A binder for the TIGR03086 family metal-binding protein of Micromonospora lupini faces a mixed surface: nonpolar helical side chains lie beside acidic, basic and aromatic groups. Covering the first is generally favorable, but burying a charge costs hydration that a partner must repay. Here a 74-residue minibinder is edited against this surface. Every structure and outcome described is computed, and none is measured.

Target sequence: MPRLSPRGRCRISSRPPSYAGHMATQTSDLLAAAAPRTVDVVRGVADDQLDLPTPCRDYVVRDLLNHLFEVVVNFQDLAQKRQVEWAEKPDHLDDGWRDRFPVETDRLVAAWSDPSTLEGVSPGMGLPQTVIGGMALLDLIVHGWDLAVATGQPYRRPGSGLRAGPHGVRADR

Starting binder: DEEIRKAKKALEEALTNEKAKKVTKKMAKSKNKAVRPFGKYAYGKYKKRDLDGNPEGAEVLLALVLLFAEEMLQ

The two are predicted to dock like this:
């Protein structure tokens, strides 16, 4: 039985409208806080590291970068409640991808800043928009850390905690 | 409520892949229609991992549990 809310647009909402503003602010703020450390790691991956293993059993660094890129790009469209197509083998690592990733990440953060993004259900995924926003945040942090570990980079907290990650020092070779 | 509080405490104490897998697997079976699909997604992140001890991942999972707690307390 679905959780019912007052009928708004044309679908049953799983959330009352009064929470939309709070969730949008929190989601976008969390994305904005998380993004820089993942961006730093992504930009710091060297070309000769792309085939290194990662903590994700099925993904080498190249696969994980492409997955994370696909998430960052597609979740912009999901914020607009558009349908998205998920590539089986995404390939985002063309020329200039290190400069492109922060641009797409900024677009992701901006896309989730509008309070309306958290209203209703995604027509493409059939999930509440709040859940989808949480999925984006989880991917940024979990896979940012996976890439840092795989490539020997620190997973820096802004401003203070970077000298050593949870796994100790990740010195340059 | 109680399910969320227990998940929060377990994540804070363990910060391990095994604990994250257990918590997210339990969330994936939740009757709550926001918690369940998020739990399924998060469980997928933790079930095939070779390295334990992702405290930043545990931190963000905790933050997301708190966000969903607000949604559950409508």
């Amino acid at each position: 039985m679905p959780r019912l809310s007052p009928r708004g647009r044309c679908r049953i909402s799983s959330r009352p409208p009064s929470y939309a503003g709070h969730m949008a602010t929190q989601t976008s703020d969390l994305l904005a806080a998380a993004a820089p450390r993942t961006v730093d790691v992504v930009r710091g991956v060297a070309d000769d590291q792309l085939d290194l293993p990662t903590p994700c059993r099925d993904y080498v660094v190249r696969d994980l970068l492409n997955h994370l890129f696909e998430v960052v790009v597609n979740f912009q469209d999901l914020a607009q409640k558009r349908q998205v197509e998920w590539a089986e083998k995404p390939d985002h690592l063309d020329d200039g991808w290190r400069d492109r990733f922060p641009v797409e990440t900024d677009r992701l953060v901006a896309a989730w800043s509008d309070p309306s993004t958290l209203e209703g259900v995604s027509p493409g995924m059939g999930l509440p928009q709040t859940v989808i926003g949480g999925m984006a945040l989880l991917d940024l942090i979990v896979h940012g850390w996976d890439l840092a570990v795989a490539t020997g980079q620190p997973y820096r907290r802004p401003g203070s905690g970077l000298r050593a990650g949870p796994h100790g020092v990740r010195a340059d070779r | 409520d109680e399910e969320i509080r227990k998940a929060k405490k377990a994540l804070e104490e363990a910060l391990t892949n095994e604990k994250a897998k257990k918590v997210t697997k339990k969330m994936a079976k939740s009757k709550n229609k926001a918690v369940r699909p998020f739990g399924k997604y998060a469980y997928g992140k933790y079930k095939k991992r070779d390295l334990d001890g992702n405290p930043e991942g545990a931190e963000v999972l905790l933050a997301l549990v708190l966000l969903f707690a607000e949604e559950m307390l409508q």

Each round makes replacements in the parent sequence, the best binder so far. Residues belong to the binder unless identified as the target's.

## Round 1: positions 45 and 55

Due to p.Lys45Glu and p.Pro55Ser, the predicted interaction is severely undermined. Lys45, on helix 3, forms a salt bridge with target Asp139 and hydrogen bonds with target His67 and His143, while binder Pro55 has no stable contact. The variant cannot be placed reliably. Repulsion between Glu45 and that aspartate is a plausible cause, although the replacement is not tested alone.

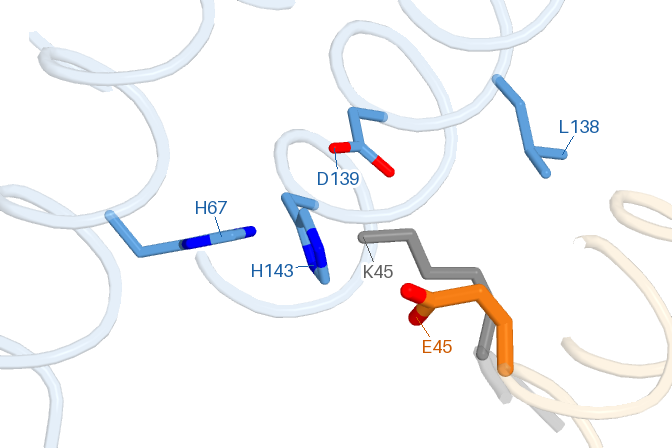
The p.Lys45Glu site, with the old side chain gray, the new one orange, and target His67, Leu138, Asp139 and His143 blue. Here and below, any dashes link polar atoms that lie close in one sampled model; the text follows the consensus of the predictions, so the two can differ.

## Round 2: positions 41 and 54

With p.Tyr41Leu and p.Asn54Ala, predicted affinity sinks far below that of the parent sequence. Tyr41 lies against target Met135 and Leu138 and hydrogen bonds to target Asp139; Asn54 meets target Trp145. Leucine lacks the hydroxyl and alanine the amide, so either loss could matter. No dependable binding geometry emerges.

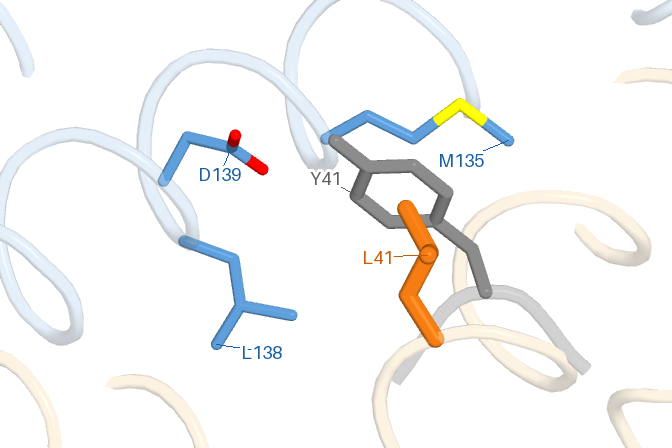
The p.Tyr41Leu variant overlaid on the parent pose, with target Met135, Leu138 and Asp139.

## Round 3: positions 32 and 54

What p.Asn32Gln and p.Asn54Ser do to modelled binding is reduce it sharply, leaving the pose uncertain. Asn32 has no lasting contact, so suspicion falls on Asn54, whose shorter substitute may not reach target Trp145. An effect on the binder's loop shapes is also possible.

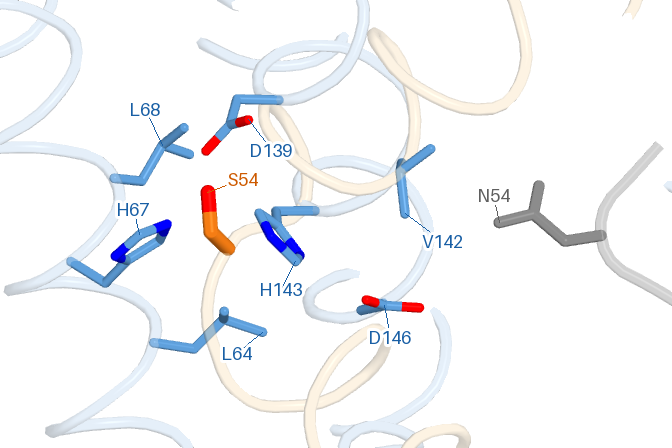
The p.Asn54Ser variant overlaid on the parent pose, with target residues including Val142, His143 and Asp146.

## Round 4: positions 34, 54 and 70

The variant with p.Ala34Trp, p.Asn54Met and p.Glu70Tyr is expected to lose affinity. Ala34 only grazes target Val131, as Glu70 does target Tyr19 and Gln26. Both become large aromatics while the residue against target Trp145 changes too. Without a reliable pose, these effects cannot be separated.

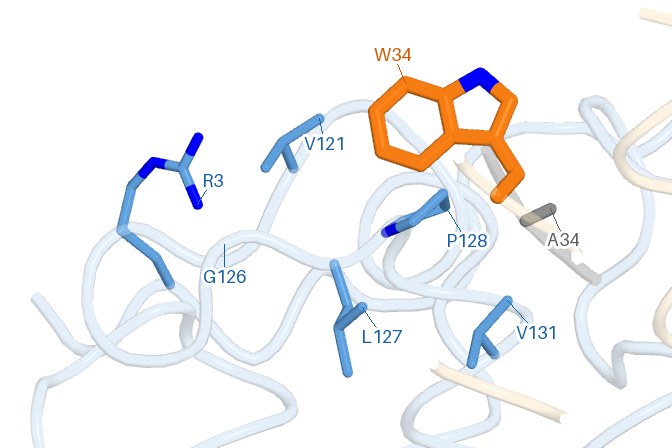
The p.Ala34Trp site, with target residues including Leu127, Pro128 and Val131.

## Round 5: positions 52, 55 and 56

If we introduce p.Asp52Arg, p.Pro55Ser and p.Glu56Leu, predicted binding holds about steady. Position 56 exchanges target Tyr155 for target Trp145, while Arg52 and Ser55 find no regular partner. The binder shifts and loses the salt bridge from Lys48 to target Asp58. The new leucine packing may offset such losses, but the parent sequence is kept.

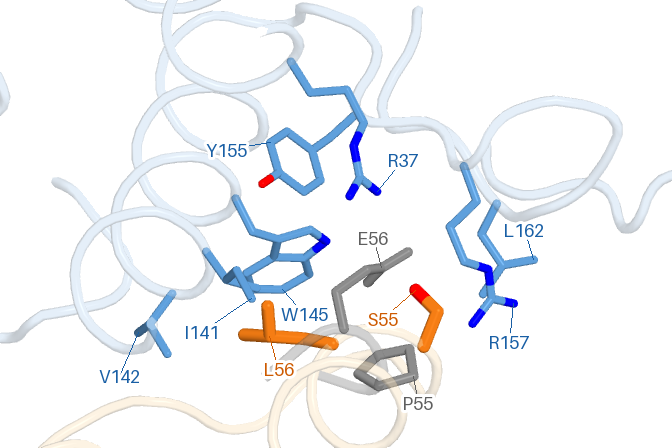
The p.Glu56Leu and p.Pro55Ser sites, with target residues including Trp145, Tyr155 and Arg157.

## Round 6: positions 37, 38 and 56

According to the prediction, the variant with p.Pro37Ala, p.Phe38Lys and p.Glu56Asp binds far worse than the parent sequence. Pro37 covers target Leu127 and Val131, Phe38 covers target Gly134 and Leu138, and Glu56 meets target Tyr155. Lysine probably suits the nonpolar patch poorly, though no trustworthy pose is available to single it out.

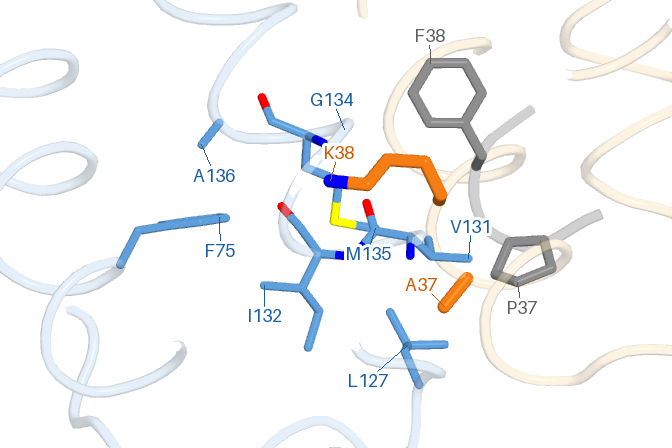
The p.Phe38Lys and p.Pro37Ala replacements overlaid on the parent pose, with target residues including Leu127, Val131 and Gly134.

## Round 7: positions 47 and 71

Due to p.Lys47Asp and p.Glu71Val, the computed interaction is greatly weakened, and the binder has no well-defined placement. Lys47 merely brushes target Arg57, and Glu71 target Thr130. Such marginal contacts do not explain the loss.

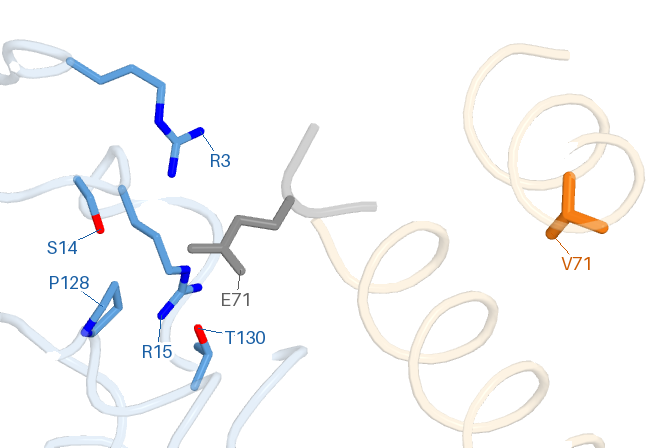
The p.Glu71Val variant overlaid on the parent pose, with target residues including Pro128 and Thr130.

## Round 8: positions 42, 45 and 70

With p.Ala42Met, p.Lys45Glu and p.Glu70Tyr, modelled affinity falls far below that of the parent sequence, again without a reliable pose. Ala42 and Glu70 are marginal to the parent interface. Glu45 now accompanies a large loss in different combinations, supporting the inference that an acid is unwelcome beside target Asp139.

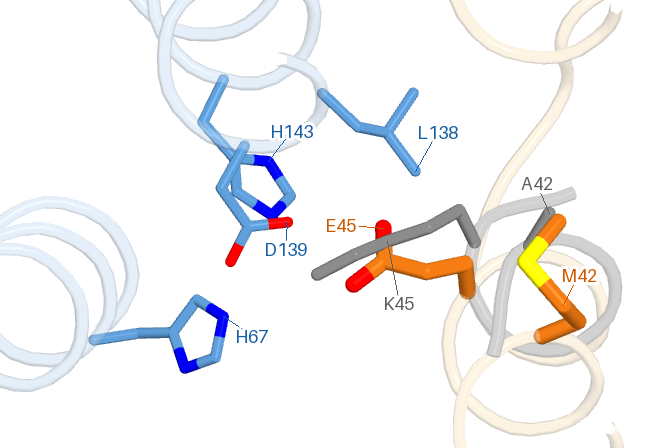
The p.Lys45Glu and p.Ala42Met sites, with target His67, Leu138, Asp139 and His143.

## Round 9: positions 38 and 74

The predicted effect of p.Phe38Asn and p.Gln74Met is to reduce binding greatly. Phe38 rests on target Gly134 and Leu138, and the terminal Gln74 on target Tyr19; the variant's contacts are unresolved. As in round 6, a polar residue displaces the ring, suggesting that nonpolar coverage matters here.

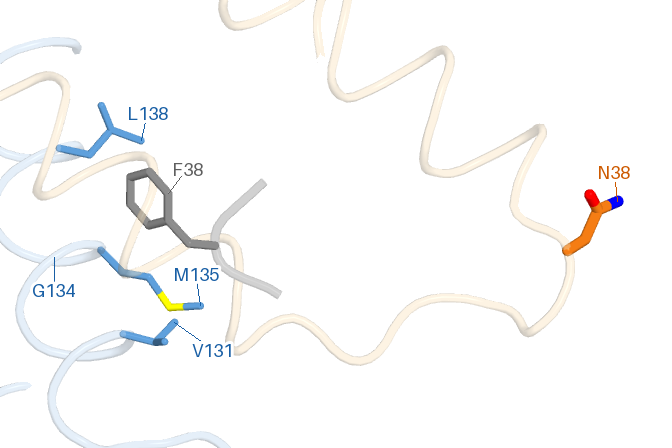
The p.Phe38Asn variant overlaid on the parent pose, with target Val131, Gly134, Met135 and Leu138.

## Round 10: positions 51, 55 and 71

The variant with p.Leu51Met, p.Pro55Trp and p.Glu71Thr is expected to keep roughly the affinity of the parent sequence. The binder moves, and Met51 gives up leucine's packing against target Pro55, Trp145 and Val149. Trp55 finds no stable partner, and Thr71 only skims target Gln26 and Leu30. The Leu51 contacts thus appear dispensable in this setting. The variant is not carried forward.

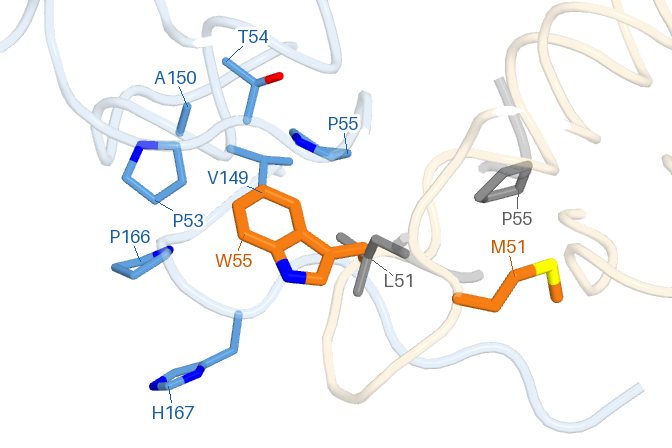
The p.Leu51Met and p.Pro55Trp sites, with target residues including Pro55 and Val149.

## Round 11: positions 37 and 67

If we introduce p.Pro37Ile and p.Leu67Gln, we see much tighter predicted binding. Ile37 retains the contact with target Leu127 but leaves target Val131. Where Leu67 lay against target Met23 and Gln26, Gln67 meets target Ala24 and hydrogen bonds to target Thr130.

The whole binder resettles. Phe38 moves from target Gly134 and Leu138 to target Val131, Lys48 reaches target Cys56, and Glu56 gains a hydrogen bond to target Tyr19. The new amide may anchor helix 4, and removing proline may relax helix 3, but neither can take sole credit. This variant becomes the parent sequence.

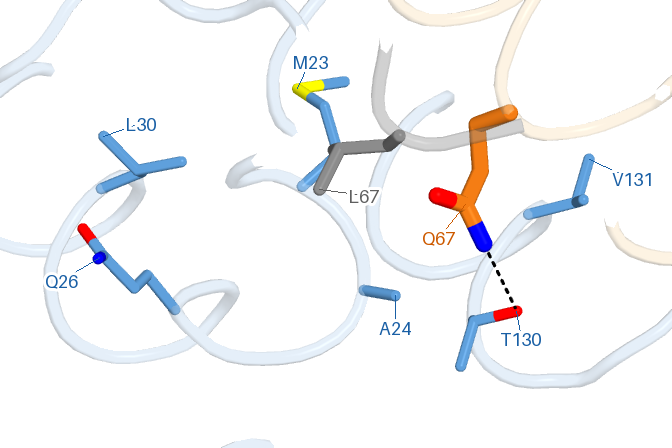
The p.Leu67Gln site, with target residues including Met23, Ala24, Gln26 and Thr130.

## Round 12: positions 56, 59 and 64

According to the prediction, the variant with p.Glu56Trp, p.Glu59Ile and p.Leu64Met binds far worse than the new parent sequence. In the parent, Glu56 pairs with target Arg37 and Arg157, and Glu59 with the latter. Trp56 packs broadly but offers no charge, and Ile59 disengages. Leu64 spans target Met23, Val131, Gly134, Met135 and Leu138, whereas Met64, in a shifted pose, keeps only the glycine. Lost ion pairs and lost packing may both contribute.

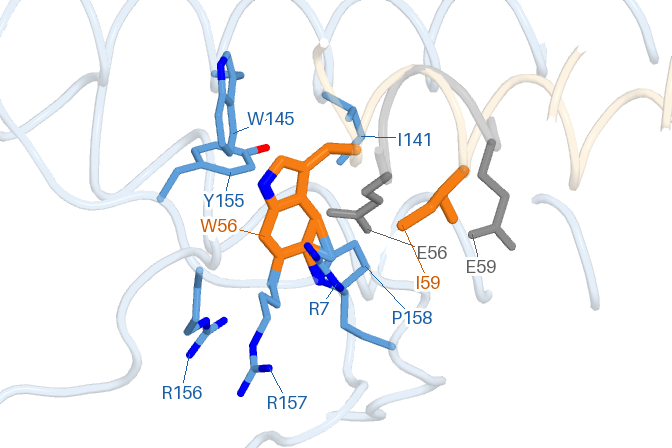
The p.Glu56Trp and p.Glu59Ile sites, with target residues including Ile141, Trp145, Tyr155 and Arg157.

## Round 13: positions 47 and 63

Due to p.Lys47Trp and p.Ala63Ile, the modelled interaction is undermined. Ala63 fits against target Tyr19, Ala20 and Met23, while Lys47 lightly meets target Arg57. The binder shifts, and neither new residue holds a contact. Branched isoleucine may be too bulky for the close approach that alanine allows.

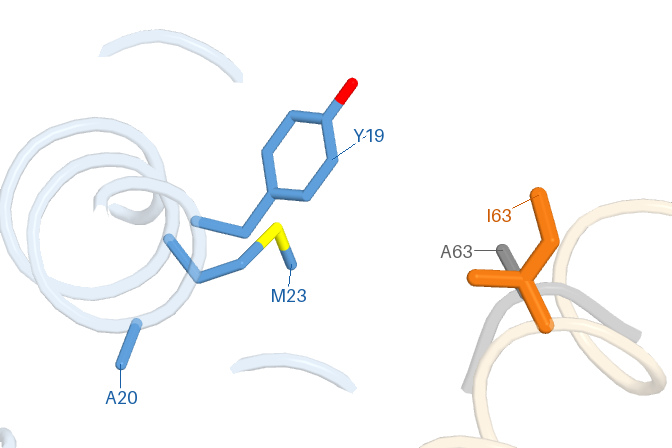
The p.Ala63Ile site, with target Tyr19, Ala20 and Met23.

## Round 14: positions 52, 60 and 61

With p.Asp52Asn, p.Val60Ile and p.Leu61Ile, computed affinity drops far below that of the parent sequence. Position 52 remains unengaged, and position 61 stays on target Leu138. Ile60 keeps target Leu137 but trades target Tyr19 and Leu138 for target Ile141, and Glu56 also loses that tyrosine as the pose changes. Helix 4 seems sensitive even to conservative changes of shape.

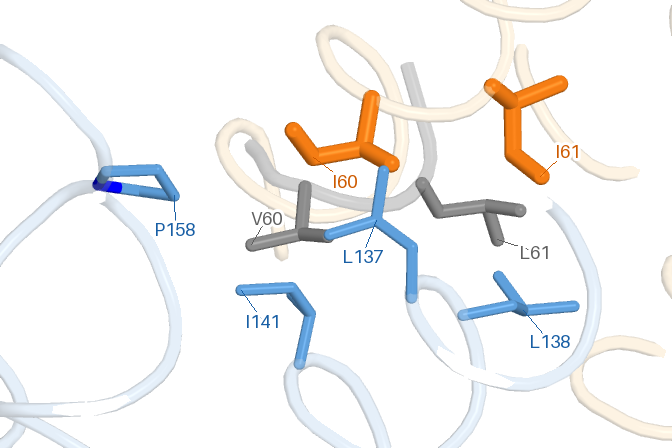
The p.Val60Ile and p.Leu61Ile sites, with the parent overlaid on the new pose and target Leu137, Leu138, Ile141 and Pro158.

## Round 15: positions 15, 48 and 49

What p.Leu15Asp, p.Lys48Ser and p.Arg49Asp do to predicted binding is improve it. Position 15 has no persistent contact before or after. Ser48 keeps the backbone hydrogen bond with target Arg57 but no longer touches target Cys56. Asp49 still lies against target Cys56 and Val142, yet replaces a salt bridge to target Asp146 with a nearby like charge. Asp50 gains packing against target Trp145, but the contacts do not readily explain the improvement. All three replacements enter the parent sequence.

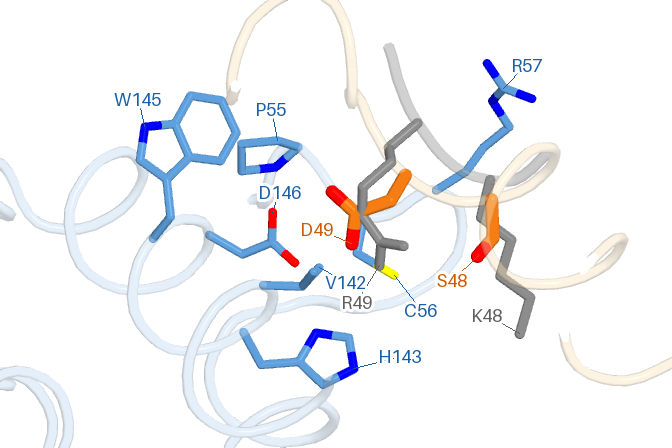
The p.Arg49Asp and p.Lys48Ser sites, with target residues including Cys56, Arg57, Val142 and Asp146.

## Round 16: positions 54 and 59

The variant with p.Asn54Val and p.Glu59Tyr is expected to lose much of its affinity, and its pose is uncertain. Valine alters the loop residue against target Trp145, and tyrosine cannot reproduce the salt bridge from Glu59 to target Arg157. Either could be responsible.

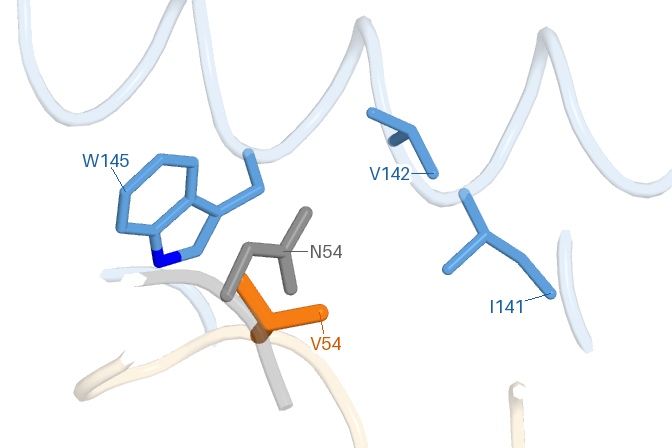
The p.Asn54Val site, with target Ile141, Val142 and Trp145.

## Round 17: positions 53 and 61

If we introduce p.Gly53Lys and p.Leu61Asn, the prediction shows much looser binding. Position 53 still grazes target Trp145, and position 61 still meets target Leu138, but the binder moves, parting Ile37 from target Leu127 and Asp49 from target Cys56. An amide is probably a poor partner for leucine, and losing glycine may strain the loop.

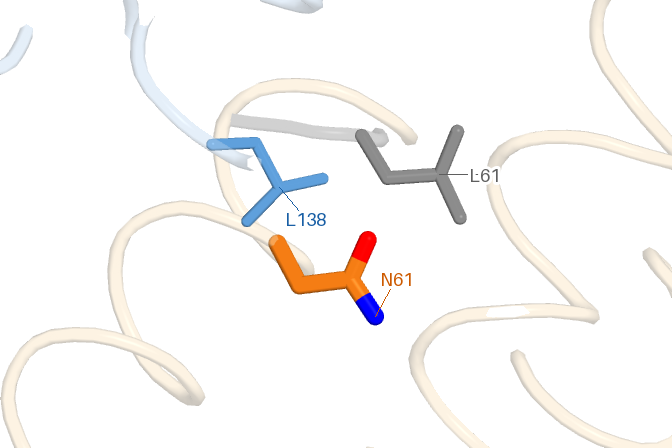
The p.Leu61Asn site, with target Leu138.

## What the site favors

The best design is that of round 15, which carries p.Leu15Asp, p.Pro37Ile, p.Lys48Ser, p.Arg49Asp and p.Leu67Gln. It is predicted to bind far better than the starting binder, with a confidently modelled interface.

Final binder: DEEIRKAKKALEEADTNEKAKKVTKKMAKSKNKAVRIFGKYAYGKYKSDDLDGNPEGAEVLLALVLQFAEEMLQ

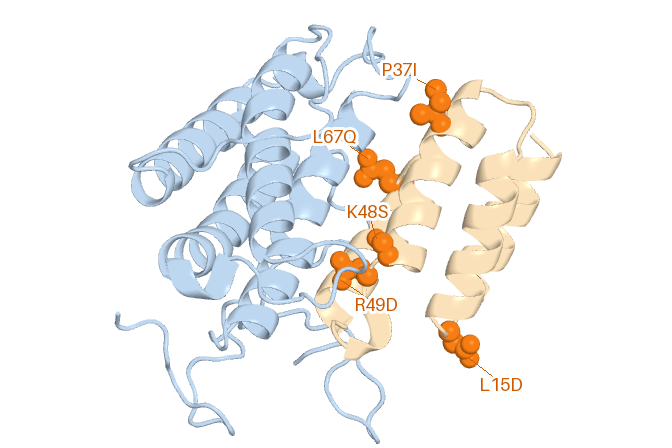
The final complex, with the target pale blue, the binder pale orange, and side chains that differ from the start as orange spheres.

The predictions favor a closely fitted nonpolar center. Ile37, Phe38 and Phe68 cover the region of target Leu127, Pro128 and Val131. Tyr41, Val60, Leu61 and Leu64 gather around target Leu138, and a small Ala63 sits against target Tyr19 and Ala20.

Around this center they favor matched polar partners: Lys45 for target Asp139 and His143, Glu56 and Glu59 for target Arg157, Gln67 for target Thr130, and Asn54 beside target Trp145. Position 48 bonds through its backbone and can be small. Positions 51, 52 and 55 tolerate some change in the starting binder, as does position 56 before it acquires its salt bridges.

The predictions disfavor an acid at 45, polar residues at 38 or 61, extra bulk at 60 or 63, and the loss of Asn54 or Glu59. Because every round combines replacements, each of these preferences remains an inference.